A leucine on one of the target's helices sits in the middle of this site, with the nanobody's CDR2 gathered around it. Beside it lie a methionine, a strand phenylalanine and a loop proline, forming a nonpolar patch with charged and polar residues at its rim. The target is a putative restriction endonuclease domain-containing protein from Cyanobacteriota.

Target sequence: MVTTTDQQPQTLSLEEFLQQQETKPATEFFYGNLTQKPMPTGKHSRLQSRLAREIDQRTEESEIALALTELRCTFGGRSLVPDIAVIRWENLPWDEDETIGDRFEQCPDWVIEILSPQQPQHLVMEKILFCLQHGTMLGWLIDPYVESVTVFKKDQAPTLHLSTPLPDTQDLALPMLDGLEDWQLYAKDLFGWLKRSTR

Starting nanobody (VHH): QVQLQESGGGLVQAGGSLRLSCAASGFTISNSLMGWYRQAPGKEREFVAWILGPDAKVYADSVKGRFTISRDNAKNTVYLQMNSLKPEDTAVYYCARFEIPRGRQIEYWGQGTQVTVSS

Backbone model:
Amino acid sequence: MVTTTDQQPQTLSLEEFLQQQETKPATEFFYGNLTQKPMPTGKHSRLQSRLAREIDQRTEESEIALALTELRCTFGGRSLVPDIAVIRWENLPWDEDETIGDRFEQCPDWVIEILSPQQPQHLVMEKILFCLQHGTMLGWLIDPYVESVTVFKKDQAPTLHLSTPLPDTQDLALPMLDGLEDWQLYAKDLFGWLKRSTR
Amino acid sequence: QVQLQESGGGLVQAGGSLRLSCAASGFTISNSLMGWYRQAPGKEREFVAWILGPDAKVYADSVKGRFTISRDNAKNTVYLQMNSLKPEDTAVYYCARFEIPRGRQIEYWGQGTQVTVSS
């Protein structure tokens, strides 16, 4: 049982929040407000697991990046737990014994959020925009229920990618973090991971 | 029907300021990603700023620290305060709405307002 010492209108400080025991699902903090993430569904869990694997297969051995799931990232006065945080190798924290550090106090380089049915989309988009404001280079908002990926980059309009493209639109590969340009992944392919493969 | 109407453009000397307004109708801006883009002659339209809420604002590096995006939900209006203007800020400025995806059109654009910054 945690008791706050702050007698103001029950506003919890970031430091006080970080001393609390982690919850399942994880709780995120911004400006004294707490938001608990929804429990993952099968679609959410499958996309998260498969996408992280696909990224790591292409980035780990060449030391481009790591795809870290459910990692607490604390920066800019907020504490967030993206579904996948992709962090470039040069930005990873290392302990003195050259093992990966536990404290992540910078924004990820590529943030990936997978929408659950009970999440308001604009709140998840707000997380991505906050990351972009603090140095994140690429954001993906994945909606497995409409089978869409919305891609955010600071220097471009957001782009919408559908598993079934709209008429008279070109089906383009999903934009990737620098160093992954040779990976041709389409929204159709990503949402295809949800399907049963039968012979 | 979604409509976006920009205003506040004009001619200004370098170092000056302008405030652009974007009056929105046919939707409520409070849950929409709104933005400003600009297009100089012979160039592609480029990002200037996004706003979703008071703590969700993103700026292009070329304008960060000089431009401020804001909104007034009661007036259903988005603003762009442009300070320390430079000749390279000369462009047509467009207000944009990006709908949170539900399988509909993602982009709505205004007609644009001309900003000209003289030396």

The structures, and every verdict on whether a change helps, hurts or preserves binding, are computed rather than measured. Numbering runs sequentially along each chain and follows no antibody scheme, and the central leucine is the target's Leu129. All substitutions are in the binder, and each design is built on the running best, initially the starting nanobody.

The first design combines Ala56Arg in CDR2 with Ile100Asp and Pro101Ile in CDR3, and it ranks far lower than the start. Ala56 originally fits against the target's Glu126 and Leu129, Ile100 against its Gln121 and Met125, and Pro101 against its Leu160. The variant cannot be placed reliably, so there are no new contacts to inspect. Arginine might seem a good partner for the glutamate, but it may be too large here, while aspartate brings a charge next to a methionine.

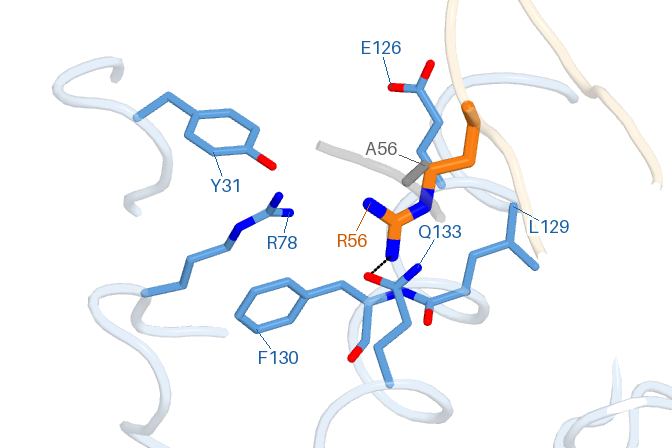
Ala56Arg near the target's Glu126, Leu129 and Phe130, with the old side chain in gray, the new one in orange and target residues in blue. Each close-up shows one of several predicted models, with close polar atoms joined by dashes; the text goes by what most predictions agree on, which may be fewer bonds.

Asn31Asp and Leu33Asp in CDR1, together with Phe98Lys in CDR3, are computed to be strongly unfavorable. In the start, Asn31 meets the target's His122, Leu33 its Met125, and Phe98 its Ala157 and Pro158. No dependable complex emerges afterward. A likely cost is replacing two hydrophobic side chains with charges, which must shed water to lie against a nonpolar surface.

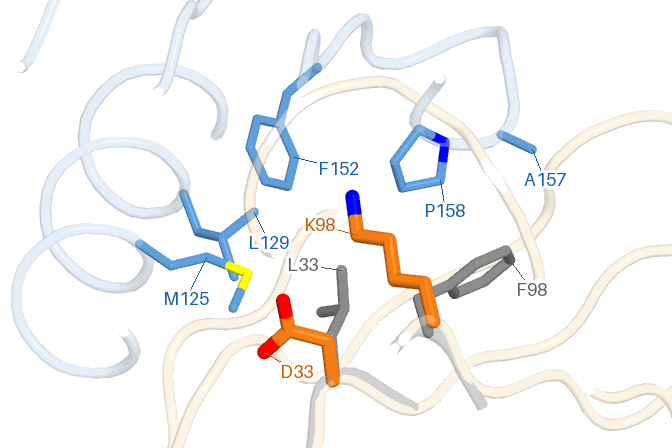
Phe98Lys and Leu33Asp, overlaid on the earlier pose, with the target's Met125, Ala157 and Pro158.

With Leu52Tyr in CDR2 and Arg102Tyr in CDR3, the nanobody is less likely to bind, by the model. Leu52 lies along the target helix at His122, Met125, Glu126 and Leu129, and Arg102 forms a salt bridge with the target's Asp143. Tyrosine could crowd the first position and cannot supply the charge at the second, although the variant's placement is too uncertain to check either idea.

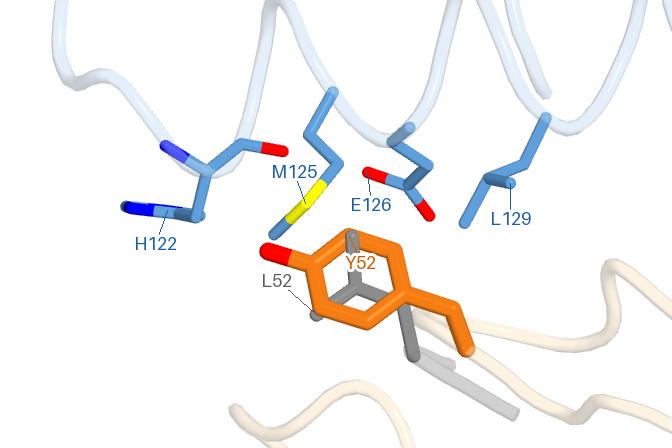
Leu52Tyr beside the target's His122, Met125, Glu126 and Leu129.

Pairing Trp50Ile in CDR2 with Ile100Asn gives a design that ranks much lower. Trp50 spans the patch from the target's Leu129 to its Phe152, Ala157 and Pro158. Isoleucine covers much less area than an indole ring, and asparagine is a polar neighbor for the target's Met125. Either could explain why the model settles on no pose, and the start remains the running best.

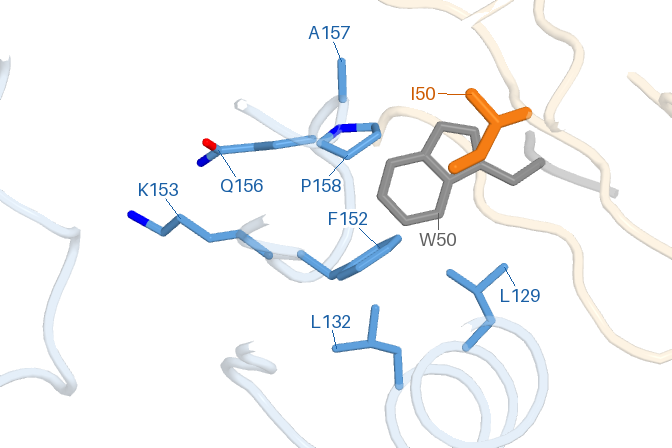
Trp50Ile among the target's Leu129, Phe152, Ala157 and Pro158.

Asp55Tyr and Lys57Arg, both in CDR2, are computed to be strongly favorable. Where Asp55 rests on the target's Tyr31, Tyr55 rests on its Phe30. Position 57 only grazes the target's Gln133, whether as lysine or arginine. The new contact between aromatic rings is the more obvious explanation, though the substitutions are not tested separately. Both are carried forward in the new running best.

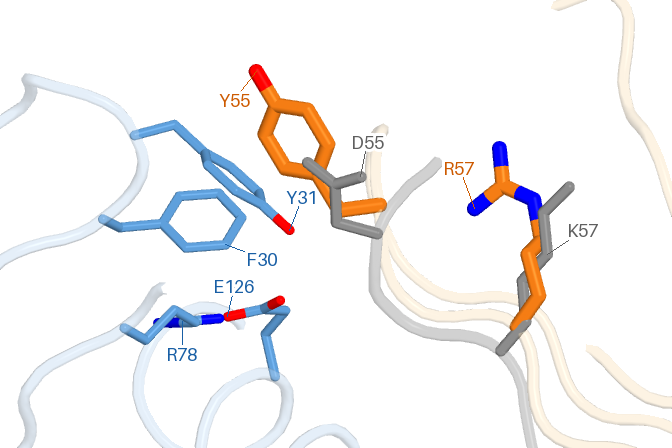
Asp55Tyr and Lys57Arg with the target's Phe30, Tyr31, Arg78 and Glu126.

The next design, Tyr55Asp with Arg57Ile, ranks lower than that running best. The restored aspartate gives up the target's Phe30, but it touches and hydrogen bonds to Tyr31 and forms a salt bridge with Arg78. Ile57 still only brushes the target's Gln133, and the binder's framework Phe47 gains a contact with the target's Gln156. This suggests that aromatic packing at 55 is worth more than those polar interactions, perhaps because water competes for them. Losing Arg57 may also contribute.

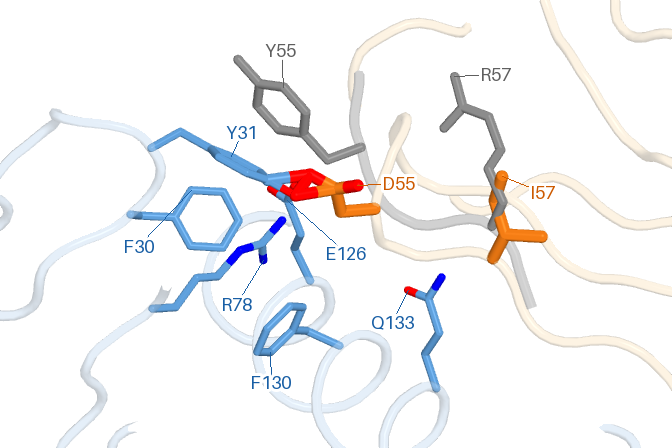
Tyr55Asp and Arg57Ile with the target's Phe30, Tyr31, Arg78 and Gln133.

Leu33Asn plus Leu52Ile makes binding much less likely, by the model. In the running best, both leucines touch the target's Met125, and Leu52 also reaches its Glu126 and Leu129. The variant has no trustworthy docked structure. Asparagine makes position 33 polar, and isoleucine branches closer to the backbone than leucine, so even that conservative swap may spoil the fit against the helix.

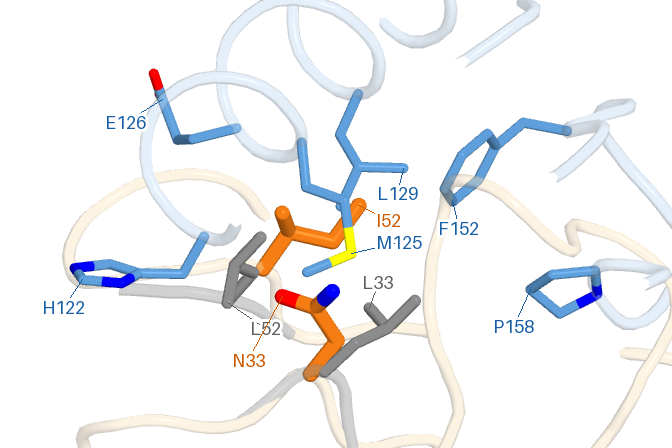
Leu52Ile and Leu33Asn, superimposed on the earlier pose, near the target's Met125, Glu126 and Leu129.

A design carrying Trp50Lys and Val58Thr in CDR2 ranks far lower. Both original residues lean on the target's Leu129, with Trp50 extending to its Phe152, Ala157 and Pro158, and Val58 to its Gln133. Lysine replaces a broad ring with a flexible charged chain, and threonine replaces a methyl with a hydroxyl. The model finds no convincing arrangement, plausibly because the central leucine loses much of its nonpolar cover.

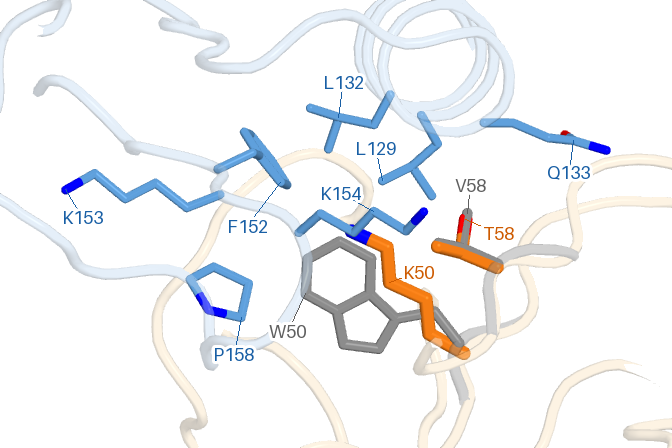
Trp50Lys and Val58Thr, laid onto the earlier pose, with the target's Leu129, Gln133, Phe152 and Pro158.

Asn31Asp, Ile100Leu and Pro101Ser together rank higher and become the running best. Asp31 keeps the contact with the target's His122, and Ser101, like the proline, only skims its Gln121. Leu100 retains a backbone hydrogen bond to that glutamine and contacts with the target's Met125 and Pro158, while trading Thr150 for Phe152. Elsewhere, the binder's Val58 gains the target's Leu132 and Lys154, and the binder's Gln105 gains Pro158. The benefit may come from this broader packing, but no single substitution can be credited. Since Asp31 is tolerated here, its earlier companions, Leu33Asp and Phe98Lys, look more suspect.

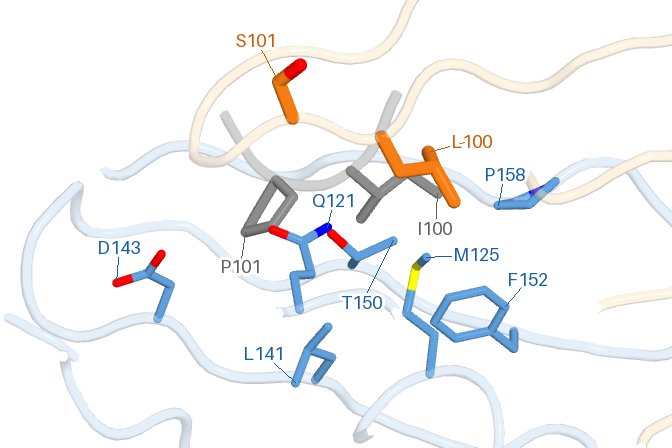
Ile100Leu and Pro101Ser near the target's Gln121, Met125, Thr150 and Phe152.

Leu100Ile and Gln105Leu, both in CDR3, are computed to be favorable, and both are kept. Ile100 holds the same backbone hydrogen bond and touches the target's Thr150 as well as Met125, Phe152 and Pro158. Gln105 hydrogen bonds to the backbone of the target's Pro158 and lies along Pro158, Thr159 and Leu160. Leu105 loses the bond but covers the same stretch. A nonpolar side chain probably suits this surface better, though the change at 100 may share the credit.

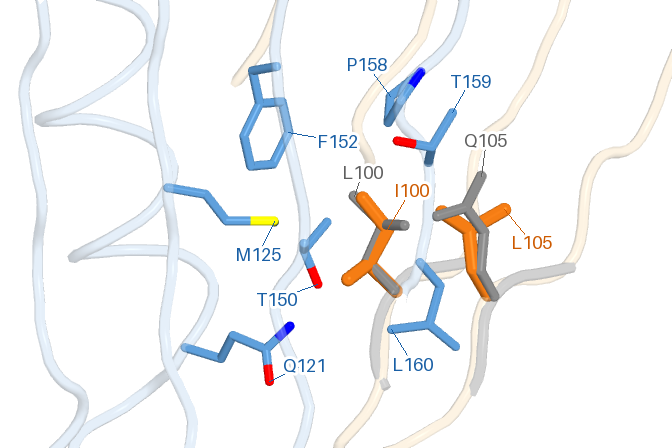
Leu100Ile and Gln105Leu with the target's Met125, Thr150, Pro158, Thr159 and Leu160.

Introducing Leu33Lys in CDR1 and Arg104Leu in CDR3 sends the design far down the ranking. Neither original residue makes much contact in the running best: Leu33 sits at the edge of the target's Leu129, Phe152 and Pro158, and Arg104 just reaches its Leu160. Lost contacts therefore explain little, and the variant's pose is unresolved. One possibility is that a charge at 33 is costly so close to the nonpolar patch.

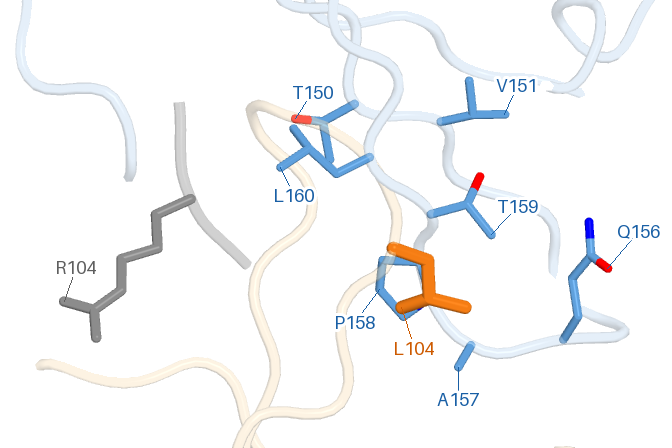
Arg104Leu, overlaid on the earlier pose, near the target's Pro158, Thr159 and Leu160.

Leu33Lys appears again, now with Val58Tyr and Tyr59Val in CDR2, and the combination is computed to be highly unfavorable. Val58 nestles among the target's Leu129, Leu132, Gln133 and Lys154, whereas Tyr59 hardly reaches that lysine. No reliable complex is predicted. Tyrosine may overfill the valine's space, but Lys33 is common to this design and the previous one and could be enough to cause the drop.

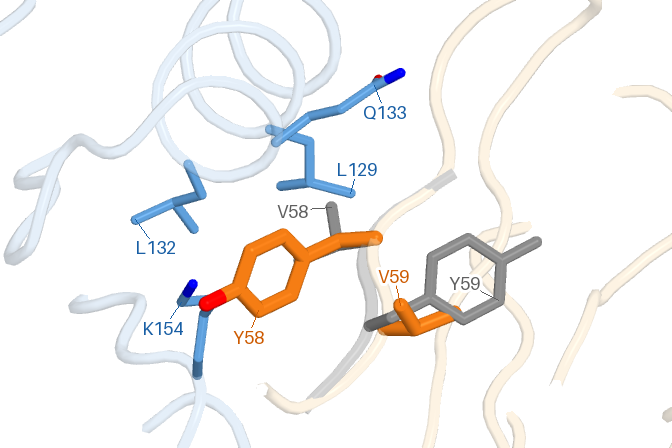
Val58Tyr and Tyr59Val, superimposed on the earlier pose, with the target's Leu129, Leu132, Gln133 and Lys154.

Tyr55His with Val58Trp leaves the nanobody far less likely to bind, by the model. Tyr55 now lies against both Phe30 and Tyr31 of the target, and histidine would offer them a smaller, more polar ring. Tryptophan at 58 would need much more room than valine beside the target's Leu129 and Leu132. With no credible pose to examine, crowding remains an inference, though it also fits the Val58Tyr result.

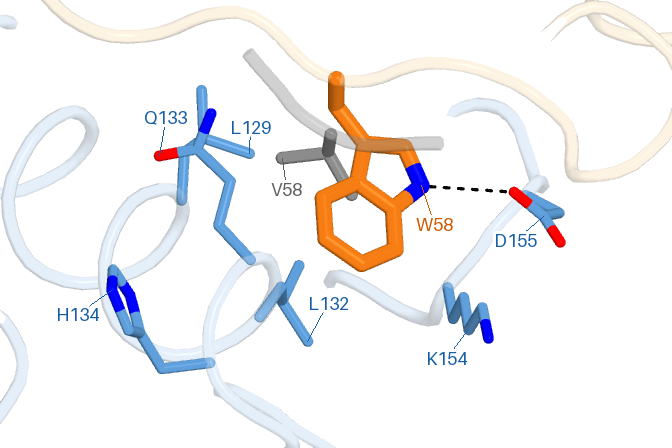
Val58Trp beside the target's Leu129, Leu132, Gln133 and Lys154.

The CDR3 substitutions Glu99Leu, Ile100Leu and Ser101Leu rank about level with the running best, which stays in place. Neither Leu99 nor Leu101 finds a lasting contact. Leu100 keeps the target's Gln121, Met125 and Thr150 but drops Phe152 and Pro158. The binder's Arg102 loses its salt bridge to Asp143 and its contact with Val146, while its Leu33 and Arg104 pick up the target's Met125 and Leu166, respectively. The gains and losses may simply cancel.

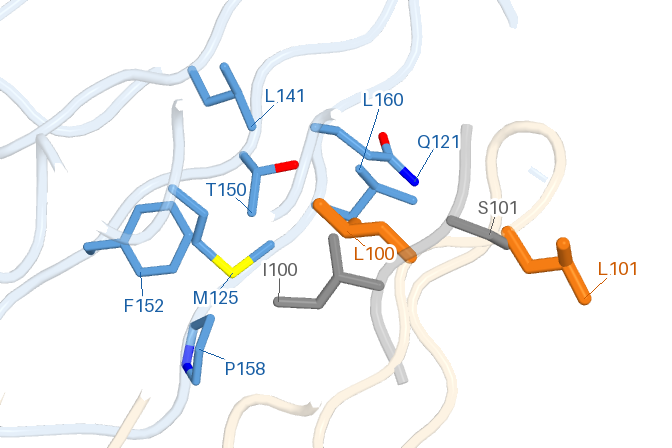
Ile100Leu and Ser101Leu near the target's Gln121, Met125, Thr150 and Phe152.

With Ala56Met in CDR2 and Ser101Asp in CDR3, the design ranks far lower. The nanobody is modelled in a different pose: Ala56 sits on the target's Glu126 and Leu129, but Met56 lands on its Thr150, Pro158, Thr159 and Leu160. Asp101 has no consistent partner, where serine lightly touches the target's Gln121. As with arginine earlier, a long side chain at 56 may not fit against the helix, so its new contacts probably reflect a displaced binder.

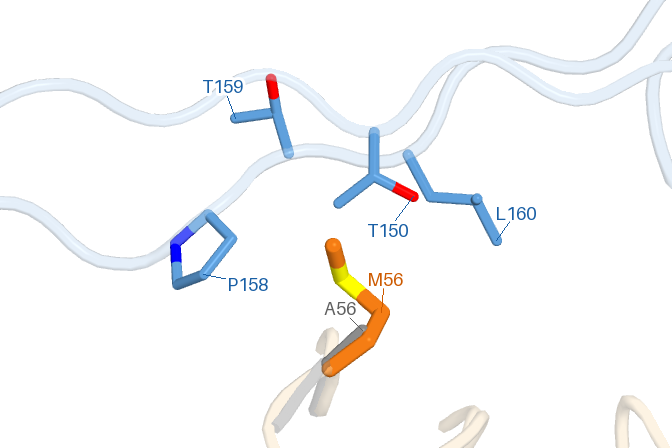
Ala56Met, with the old binder laid onto the new pose, beside the target's Thr150, Pro158, Thr159 and Leu160.

Trp50Asp, Tyr55Met and Arg57Asp, all in CDR2, are computed to be very unfavorable. In the running best, Trp50 contacts the target's Leu129, Leu132, Phe152, Lys153 and Pro158, Tyr55 covers its Phe30 and Tyr31, and Arg57 makes a backbone hydrogen bond to its Gln133. The model cannot position the variant with any certainty. A small carboxylate in place of the central indole is the likeliest cause, in line with the other designs that remove Trp50.

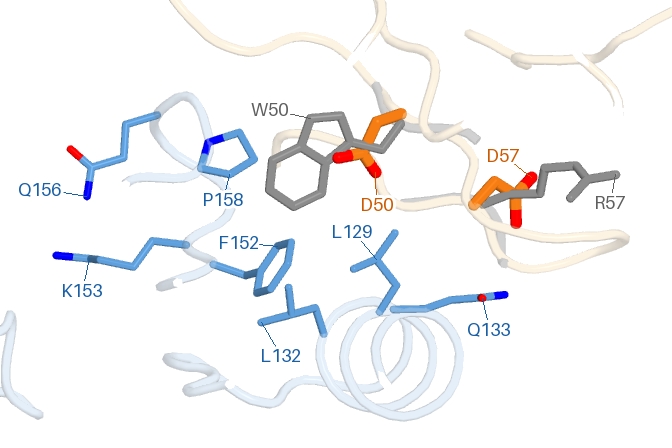
Trp50Asp and Arg57Asp, overlaid on the earlier pose, with the target's Leu129, Gln133, Phe152 and Pro158.

The best design overall is the one produced by Leu100Ile and Gln105Leu. It differs from the start by Asn31Asp, Asp55Tyr, Lys57Arg, Pro101Ser and Gln105Leu, ranks far higher, and has a confidently predicted interface.

Final sequence: QVQLQESGGGLVQAGGSLRLSCAASGFTISDSLMGWYRQAPGKEREFVAWILGPYARVYADSVKGRFTISRDNAKNTVYLQMNSLKPEDTAVYYCARFEISRGRLIEYWGQGTQVTVSS

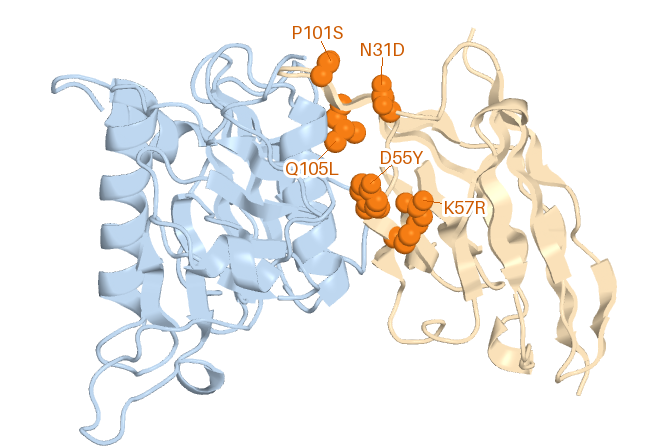
The whole final complex, with the target in pale blue, the binder in pale orange and the side chains that differ from the start as orange spheres.

For this target, the predictions favor a closely fitted nonpolar cover over its Met125, Leu129, Phe152 and Pro158. On the binder, that means a broad aromatic at Trp50, leucine at 52, small side chains at Ala56 and Val58, an aromatic at Phe98, and isoleucine or leucine at 100. They also favor extending that cover, with Tyr55 on the target's Phe30 and Tyr31, and Leu105 along its Pro158 to Leu160. At the rim, the binder's Asp61 and Arg102 pair with the target's Lys154 and Asp143, while framework Tyr37 and Phe47 rest on the target loop from Lys154 to Ala157.

Because the substitutions come in groups, the rules for individual positions are inferences. The predictions argue against replacing Trp50, enlarging 56 or 58, and putting polar or charged side chains at 33, 98 or 100. They show no net gain from extra leucines at 99 and 101, where the side chains find no target surface to lie against.